Tuning an antibody Fv against a Sphingomonas STAS/SEC14 domain protein

The target is a STAS/SEC14 domain-containing protein from an unclassified Sphingomonas, and the sequence used may be just one domain of it. The site combines a charged stretch near the N terminus, an arginine-bearing loop, and a partly hydrophobic helix with its tail near the C terminus.

Target sequence: MNGTFDIVVDADRDLVVMRLAGFFDADTLGRFLAARAVAARQLRCGPNRHLSLTDISAISIQAQDMVAAFGAVLADPSFRSRRLAFVVATSLARVQLRRALGRRIDHDVAFFTDHAAAMRWLLTADARQVAA

Starting Fv: VH: EVKLHQSGAELVNPGASVKISCKAPGYSLRIPRVEWVKQRPGHGLEWIGEIDIEYGATNYNEKFKDKATFTADTSSNTAYMQLSSLTSDDSAVYYCAKYRFGYWGQGTTVTVSS VL: DIELTQSPSSMYASLGERVTITCKASQDIDKALNWFQQKPGKSPKTLIYHTDRLQDGVPSRFSGSGSGQDYSLIISSLEFEDMGIYYCLQNYALPYTFGGGTKLELK

In silico complex, binder last:
Amino acid sequence: MNGTFDIVVDADRDLVVMRLAGFFDADTLGRFLAARAVAARQLRCGPNRHLSLTDISAISIQAQDMVAAFGAVLADPSFRSRRLAFVVATSLARVQLRRALGRRIDHDVAFFTDHAAAMRWLLTADARQVAA
Amino acid sequence: EVKLHQSGAELVNPGASVKISCKAPGYSLRIPRVEWVKQRPGHGLEWIGEIDIEYGATNYNEKFKDKATFTADTSSNTAYMQLSSLTSDDSAVYYCAKYRFGYWGQGTTVTVSS
Amino acid sequence: DIELTQSPSSMYASLGERVTITCKASQDIDKALNWFQQKPGKSPKTLIYHTDRLQDGVPSRFSGSGSGQDYSLIISSLEFEDMGIYYCLQNYALPYTFGGGTKLELK
């Protein structure tokens, strides 16, 4: 299954919602990053002040070099959000993401299996300990 | 110009509570985040807090945490602020605002008798 | 809390004059600074958001600038209808805070 993505901006909430699915290759990753840059221009906040919800509940296991590429994307400060919520289907995907994120976990990143729970966490300033 | 509609002025006794409503006219202003602001003569503007009507998420200014309570009715797109244990310091005009303060209500004057 | 200090607290100006009102934040707020106008007995009206973005329906004689801690509202040529009180607001961090206001009166 080819990789797909969808990006929606909610400017009132300073929020970017991204959905990634399937198997990514370098071309699809490049198209995703270009689309993310274009979408970010709809935001009304300054750089790195937005909220992000990234839904990867439909993502497939990626090839080793693509895992490394996603790791580099997550490490890049140029699009780091103020808070980041992941919606994941499995504990394995959560483990892989925690490894890719390194030391940023528990300060500005959280993991959920439910979209509404992710949104409530993002929208509440002091919610980092609410969901587990 | 589009304005949010707030409930009318209140004259109340010390120790009472009041509940102020804020409703957007029409469909185009169903943006879920509502800000609440207090204005007293000579004291400028103070942000009380906000509520997201869709998800029920609230953020309060610590100064108002024990004074104000936000609720909402999603079906009518109406936000509410309850002010409790009223004192003369609570006499003010209270505003709601939506869309990053782009749209304001007409204000609700609360007068606490001394 | 982030404190905003507006200057001047009040001023008189003539029609056609260029008016500058300043807002200084107690810390870097990364351009998360907004300007409002309030006329007597009326609700505040948004003029500028994110330092220099003009709200729809606001005349082009209004502009904003700044970065870091230092921000300005500029009225390039004062009109009679511009009399009122001007406020800045930071929405960088909770709690959001307003400046103390600047009263602008016709000379």

All structures and changes in binding here come from computation, not measurement. Numbering runs sequentially along each chain. Antibody residues are labelled heavy or light, and unlabelled residues belong to the target.

At the start, heavy Asp52 and Glu54 in CDR-H2 form salt bridges with Arg13, while heavy Tyr55 lies across Arg13, Ala116, Met119 and Leu123. CDR-H3 meets Asp12, Asp14 and Arg44, and the light chain covers Arg44, Cys45 and Arg49. Each trial is compared with the best design so far, called the reference, which changes only when a trial beats it.

Trial 1, heavy Y55G + Y99W, is predicted to impair binding severely. Heavy Tyr55 loses the ring that covers the helix, and tryptophan lacks the hydroxyl of heavy Tyr99, a CDR-H3 residue that hydrogen bonds to Arg44. No reliable complex emerges, so the new contacts are unknown.

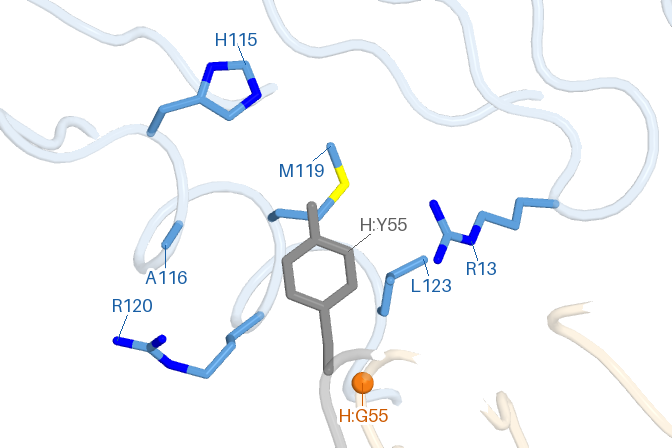
Heavy Y55G near Arg13, Met119 and Leu123, with the old side chain gray, the new one orange and target residues blue. Throughout, dashed lines are the polar contacts of just the one model drawn; the text goes by what most predictions agree on, which may be fewer bonds.

With heavy E54R + R100M in trial 2, the modelled interaction gets much weaker. Heavy Glu54 pairs with Arg13 in the reference, and heavy Arg100 with Asp14. Reversing one charge and removing the other probably spoils that complementarity, though the variant's placement is too uncertain to confirm it.

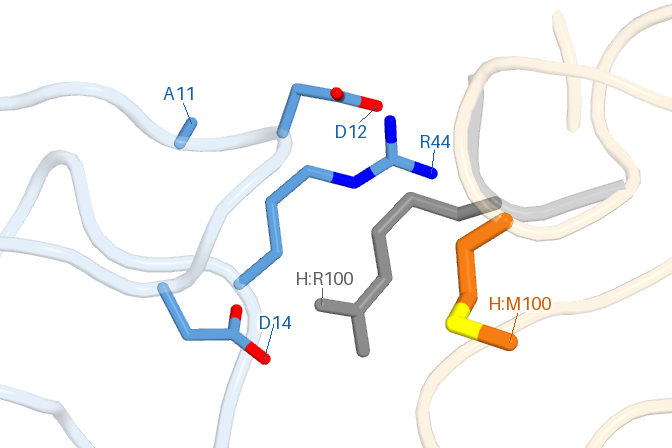
Heavy R100M near Asp12, Asp14 and Arg44, with the variant laid onto the earlier design's pose.

Trial 3 combines heavy R30K + light A32E and is predicted to improve binding. In CDR-L1, light Ala32 has no lasting contact, whereas glutamate reaches Arg49 and forms a salt bridge. Heavy position 30 stays off the target, so the new charge pair is the likelier cause, although contacts around Asp12 and Arg13 also shift. Both mutations enter the reference.

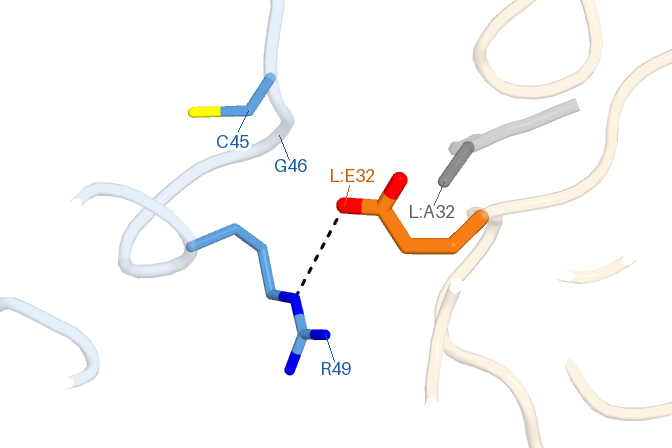
Light A32E beside Cys45, Gly46 and Arg49.

Light Y92Q + L94Y, both in CDR-L3, make the modelled interaction weaker in trial 4. Light Gln92 keeps the backbone hydrogen bond to Arg49 and gains further hydrogen bonding, but no longer rests against it as tyrosine does. Light Tyr94 touches Ala125 just as leucine does. A polar contact may be a poor trade for a ring against arginine.

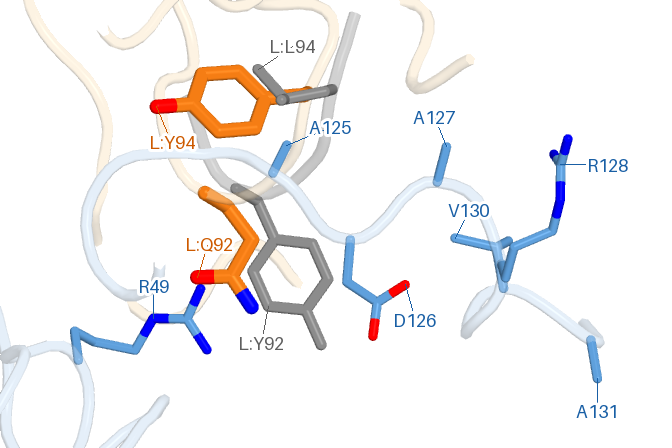
Light Y92Q + L94Y with Arg49, Ala125 and neighbouring tail residues.

In trial 5, heavy A57V + Y99G is predicted to improve binding. Heavy Val57 in CDR-H2 keeps alanine's contact with Leu123 and extends to Arg120, plausibly filling space along the helix. Heavy Tyr99, by now against Arg13 and hydrogen bonded to Asp14, gives way to a glycine whose backbone bonds to Arg44. Heavy Ile31 and Arg100 settle against Asp12, and light Arg53 bonds to the Leu43 backbone. The two mutations cannot be credited separately, and both are carried forward.

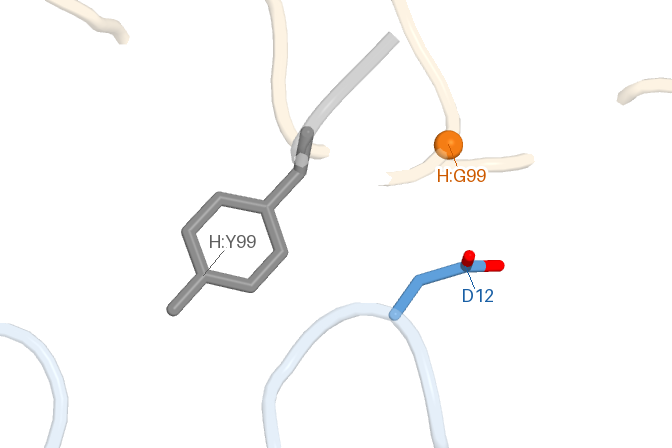
Heavy Y99G near Asp12, with the old binder laid onto the new pose.

The modelled interaction weakens in trial 6, heavy G99N + light Y92A. Heavy Asn99 touches Asp12 but gives up the bond to Arg44, and heavy Ile31 and Pro32 lose hold of Asp12 and Arg13. Light Ala92 retains the backbone bond to Arg49 without covering the residue, again suggesting that the ring contributes.

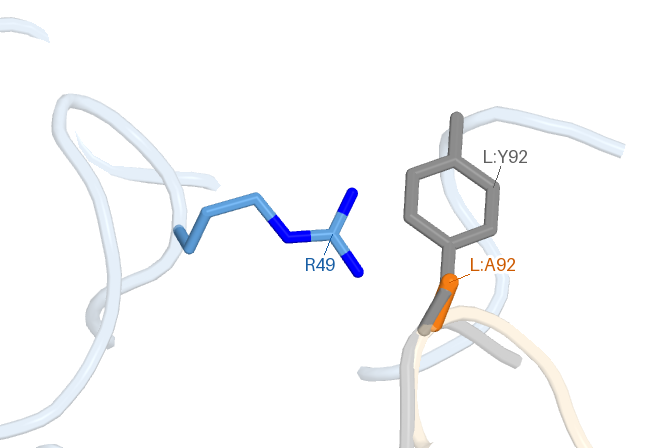
Light Y92A next to Arg49.

Trial 7, heavy N59F + light Y92E, is predicted to impair binding. In CDR-H2, heavy Asn59 hydrogen bonds to the backbone of Leu123 and Ala125. Phenylalanine lies against Thr124, Ala125 and Arg128 but cannot supply those bonds. Light Glu92 trades tyrosine's contacts for a salt bridge to Arg49, which may add little because light Glu32 already pairs with that arginine.

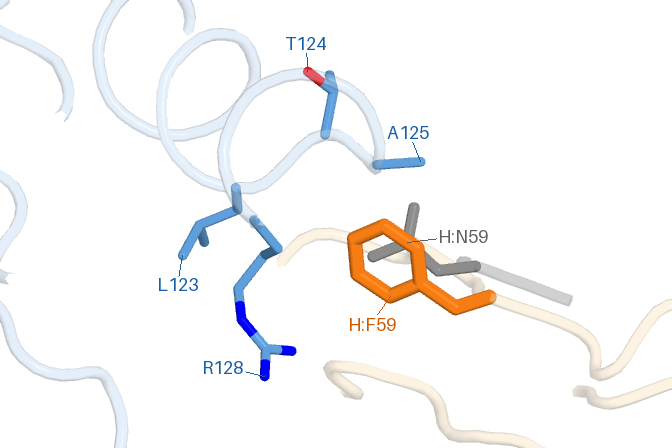
Heavy N59F among Leu123, Thr124, Ala125 and Arg128.

For heavy D52Q + light E32T, trial 8 predicts a large loss of binding. Each mutation neutralizes an acid paired with a target arginine, heavy Asp52 with Arg13 and light Glu32 with Arg49. Losing both is a plausible cause, but there is no trustworthy complex to inspect.

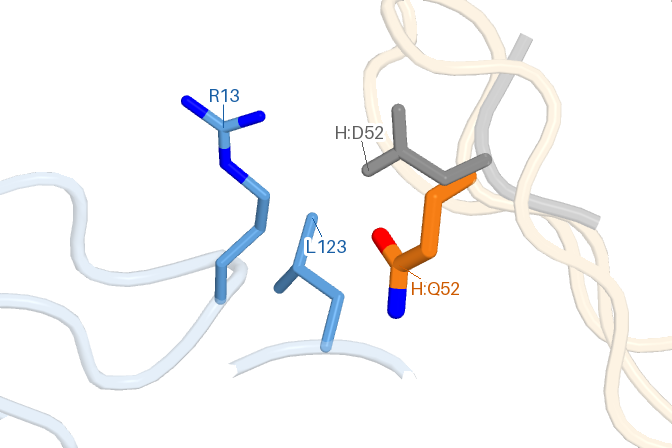
Heavy D52Q beside Arg13 and Leu123.

Trial 9 makes heavy R33K + D52Y + R100S + light R53K, and the modelled interaction gets far weaker. Heavy Tyr52 still contacts Arg13 and Leu123, but without the salt bridge, and heavy Ser100 is too short and uncharged to pair with Asp14. The lysines fail to keep the arginines' hydrogen bonds to the target backbone, from heavy 33 to Asp12 and from light 53 to Leu43. Any of these losses could contribute.

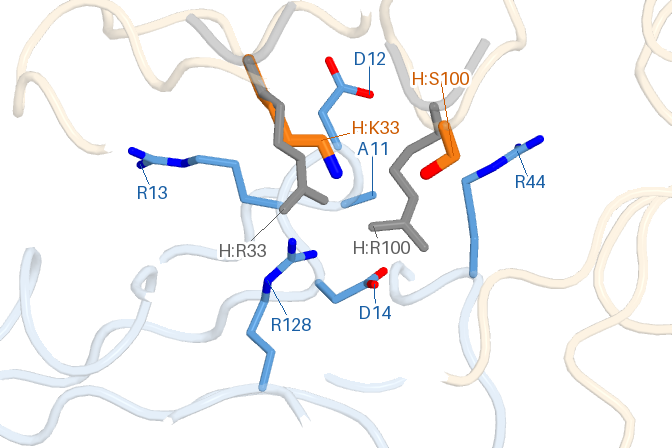
Heavy R100S + R33K around Asp12, Arg13 and Asp14.

Heavy Y55Q + light Y49K is predicted to impair binding sharply in trial 10. Heavy Gln55 holds on to Met119 and Leu123 but lets go of Arg13, Ala116 and Arg120. In the framework, light Tyr49 rests against Arg44, while lysine makes no stable contact and may be repelled. Broad aromatic faces appear to suit both spots.

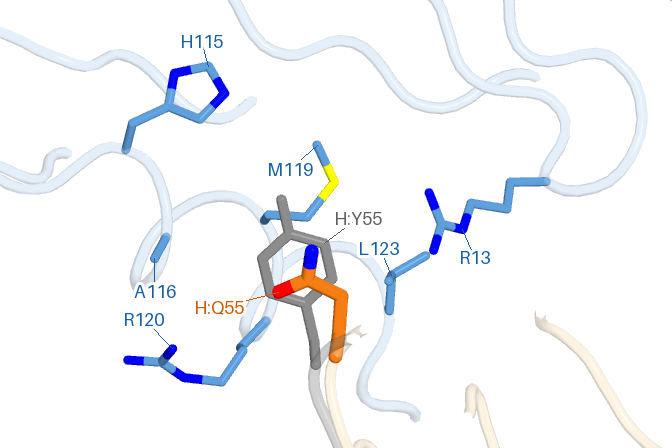
Heavy Y55Q with Arg13, Ala116, Met119, Arg120 and Leu123.

In trial 11, heavy G102R + light D30R + Q55E + L94Q makes the modelled interaction stronger. Light Glu55 in CDR-L2 turns a marginal contact with Arg44 into a salt bridge. Heavy Arg102 in CDR-H3 lies against Arg44, which glycine does not reach, and light Arg30 in CDR-L1 gains a hydrogen bond to the Pro47 backbone. These arginines sit near like charges, Arg44 and Arg49 respectively, perhaps offset by light Glu55 and Glu32. Light Gln94 only grazes Ala125, and the bonds from heavy Gly99 and light Arg53 disappear. The whole set joins the reference, with individual contributions unresolved.

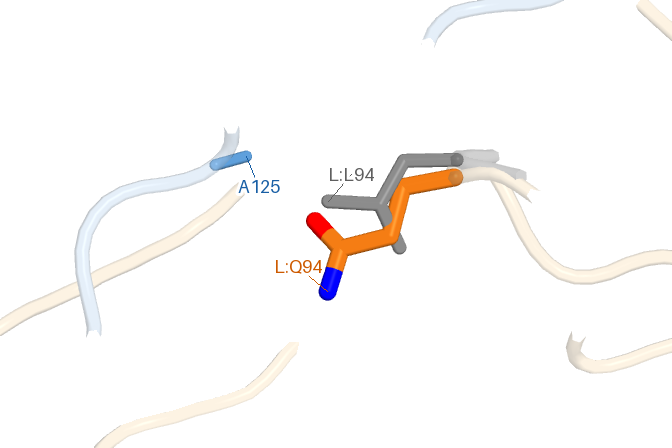
Light L94Q near Ala125.

A steep drop in predicted binding follows heavy I31K + light E32W + Y49W + Y92W in trial 12. Light Trp32 loses glutamate's salt bridge to Arg49 and its hydrogen bond to the Gly46 backbone. Light Trp92 stays against Arg49 but without the backbone bond. Light Trp49 scarcely reaches Arg44, and heavy Lys31 only brushes Asp12 despite its opposite charge. The bulkier rings may keep the target loop from seating properly.

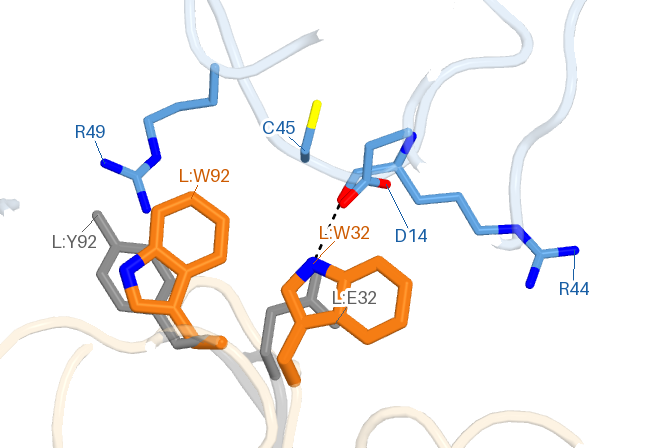
Light E32W + Y92W near Arg44, Cys45 and Arg49, with the old binder laid onto the new pose.

Trial 13, heavy I31Y + R33Q + R102N + light E32I, leaves the modelled interaction much weaker. Light Ile32 cannot replace glutamate's polar bonds, heavy Asn102 falls away from Arg44, and heavy Tyr31 hardly meets Asp12. Heavy Gln33 gains contact with Arg13, apparently too little to compensate.

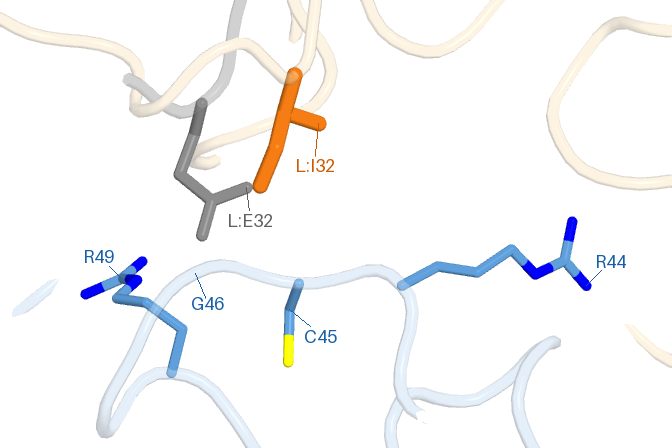
Light E32I with Arg44, Cys45, Gly46 and Arg49.

In trial 14, heavy V57Y + N59T + G99Y + light R30H is predicted to impair binding greatly. Heavy Tyr57 keeps Leu123 but loses valine's contacts with Arg120 and Thr124, while heavy Thr59 and light His30 lose their predecessors' hydrogen bonds to the target backbone. Restored heavy Tyr99 reaches Ala11, Asp12 and Arg44, yet heavy Tyr55 slips off Ala116 and Arg120, suggesting a poorer fit along the helix.

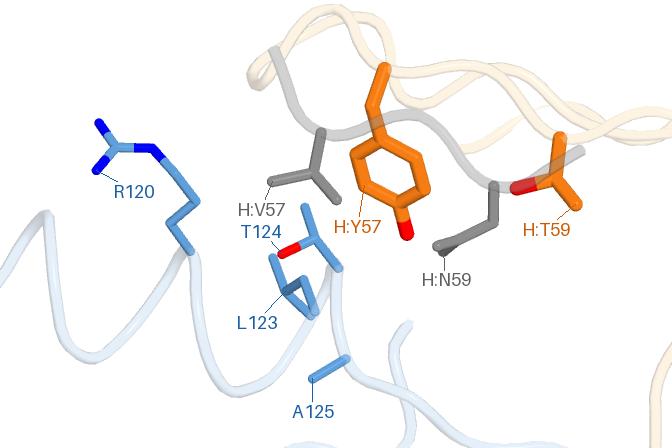
Heavy V57Y + N59T beside Arg120, Leu123, Thr124 and Ala125.

The best design overall comes from trial 11 and carries heavy R30K + A57V + Y99G + G102R + light D30R + A32E + Q55E + L94Q. Its interface is modelled with confidence, and it is predicted to bind far better than the starting Fv.

Final Fv: VH: EVKLHQSGAELVNPGASVKISCKAPGYSLKIPRVEWVKQRPGHGLEWIGEIDIEYGVTNYNEKFKDKATFTADTSSNTAYMQLSSLTSDDSAVYYCAKGRFRYWGQGTTVTVSS VL: DIELTQSPSSMYASLGERVTITCKASQDIRKELNWFQQKPGKSPKTLIYHTDRLEDGVPSRFSGSGSGQDYSLIISSLEFEDMGIYYCLQNYAQPYTFGGGTKLELK

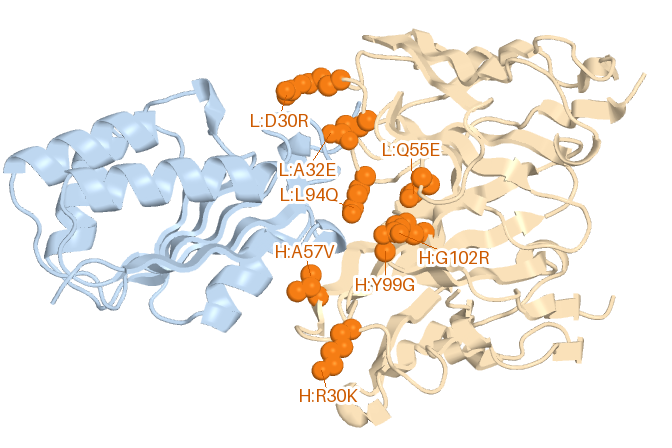
The final complex, with the target pale blue, the binder pale orange and side chains that differ from the start as orange spheres.

Every trial changes several residues, so preferences at single positions are inferences. The predictions favor acids facing the target's arginines: heavy Asp52 and Glu54 for Arg13, light Glu55 for Arg44, and light Glu32 for Arg49. They also favor tyrosines against those arginines, at heavy 55, light 49 and light 92, and heavy Arg100 opposite Asp14. Along the helix and tail, they favor heavy Tyr55 over Met119 and Leu123, a compact hydrophobe such as valine at heavy 57, and heavy Asn59 bonding to the backbone. Near Asp12, they favor isoleucine at heavy 31 and glycine at heavy 99. The changes to avoid, on these predictions, are neutralizing or reversing the paired charges, trading those tyrosines for smaller or polar residues, and crowding the Arg44 to Arg49 loop with tryptophans.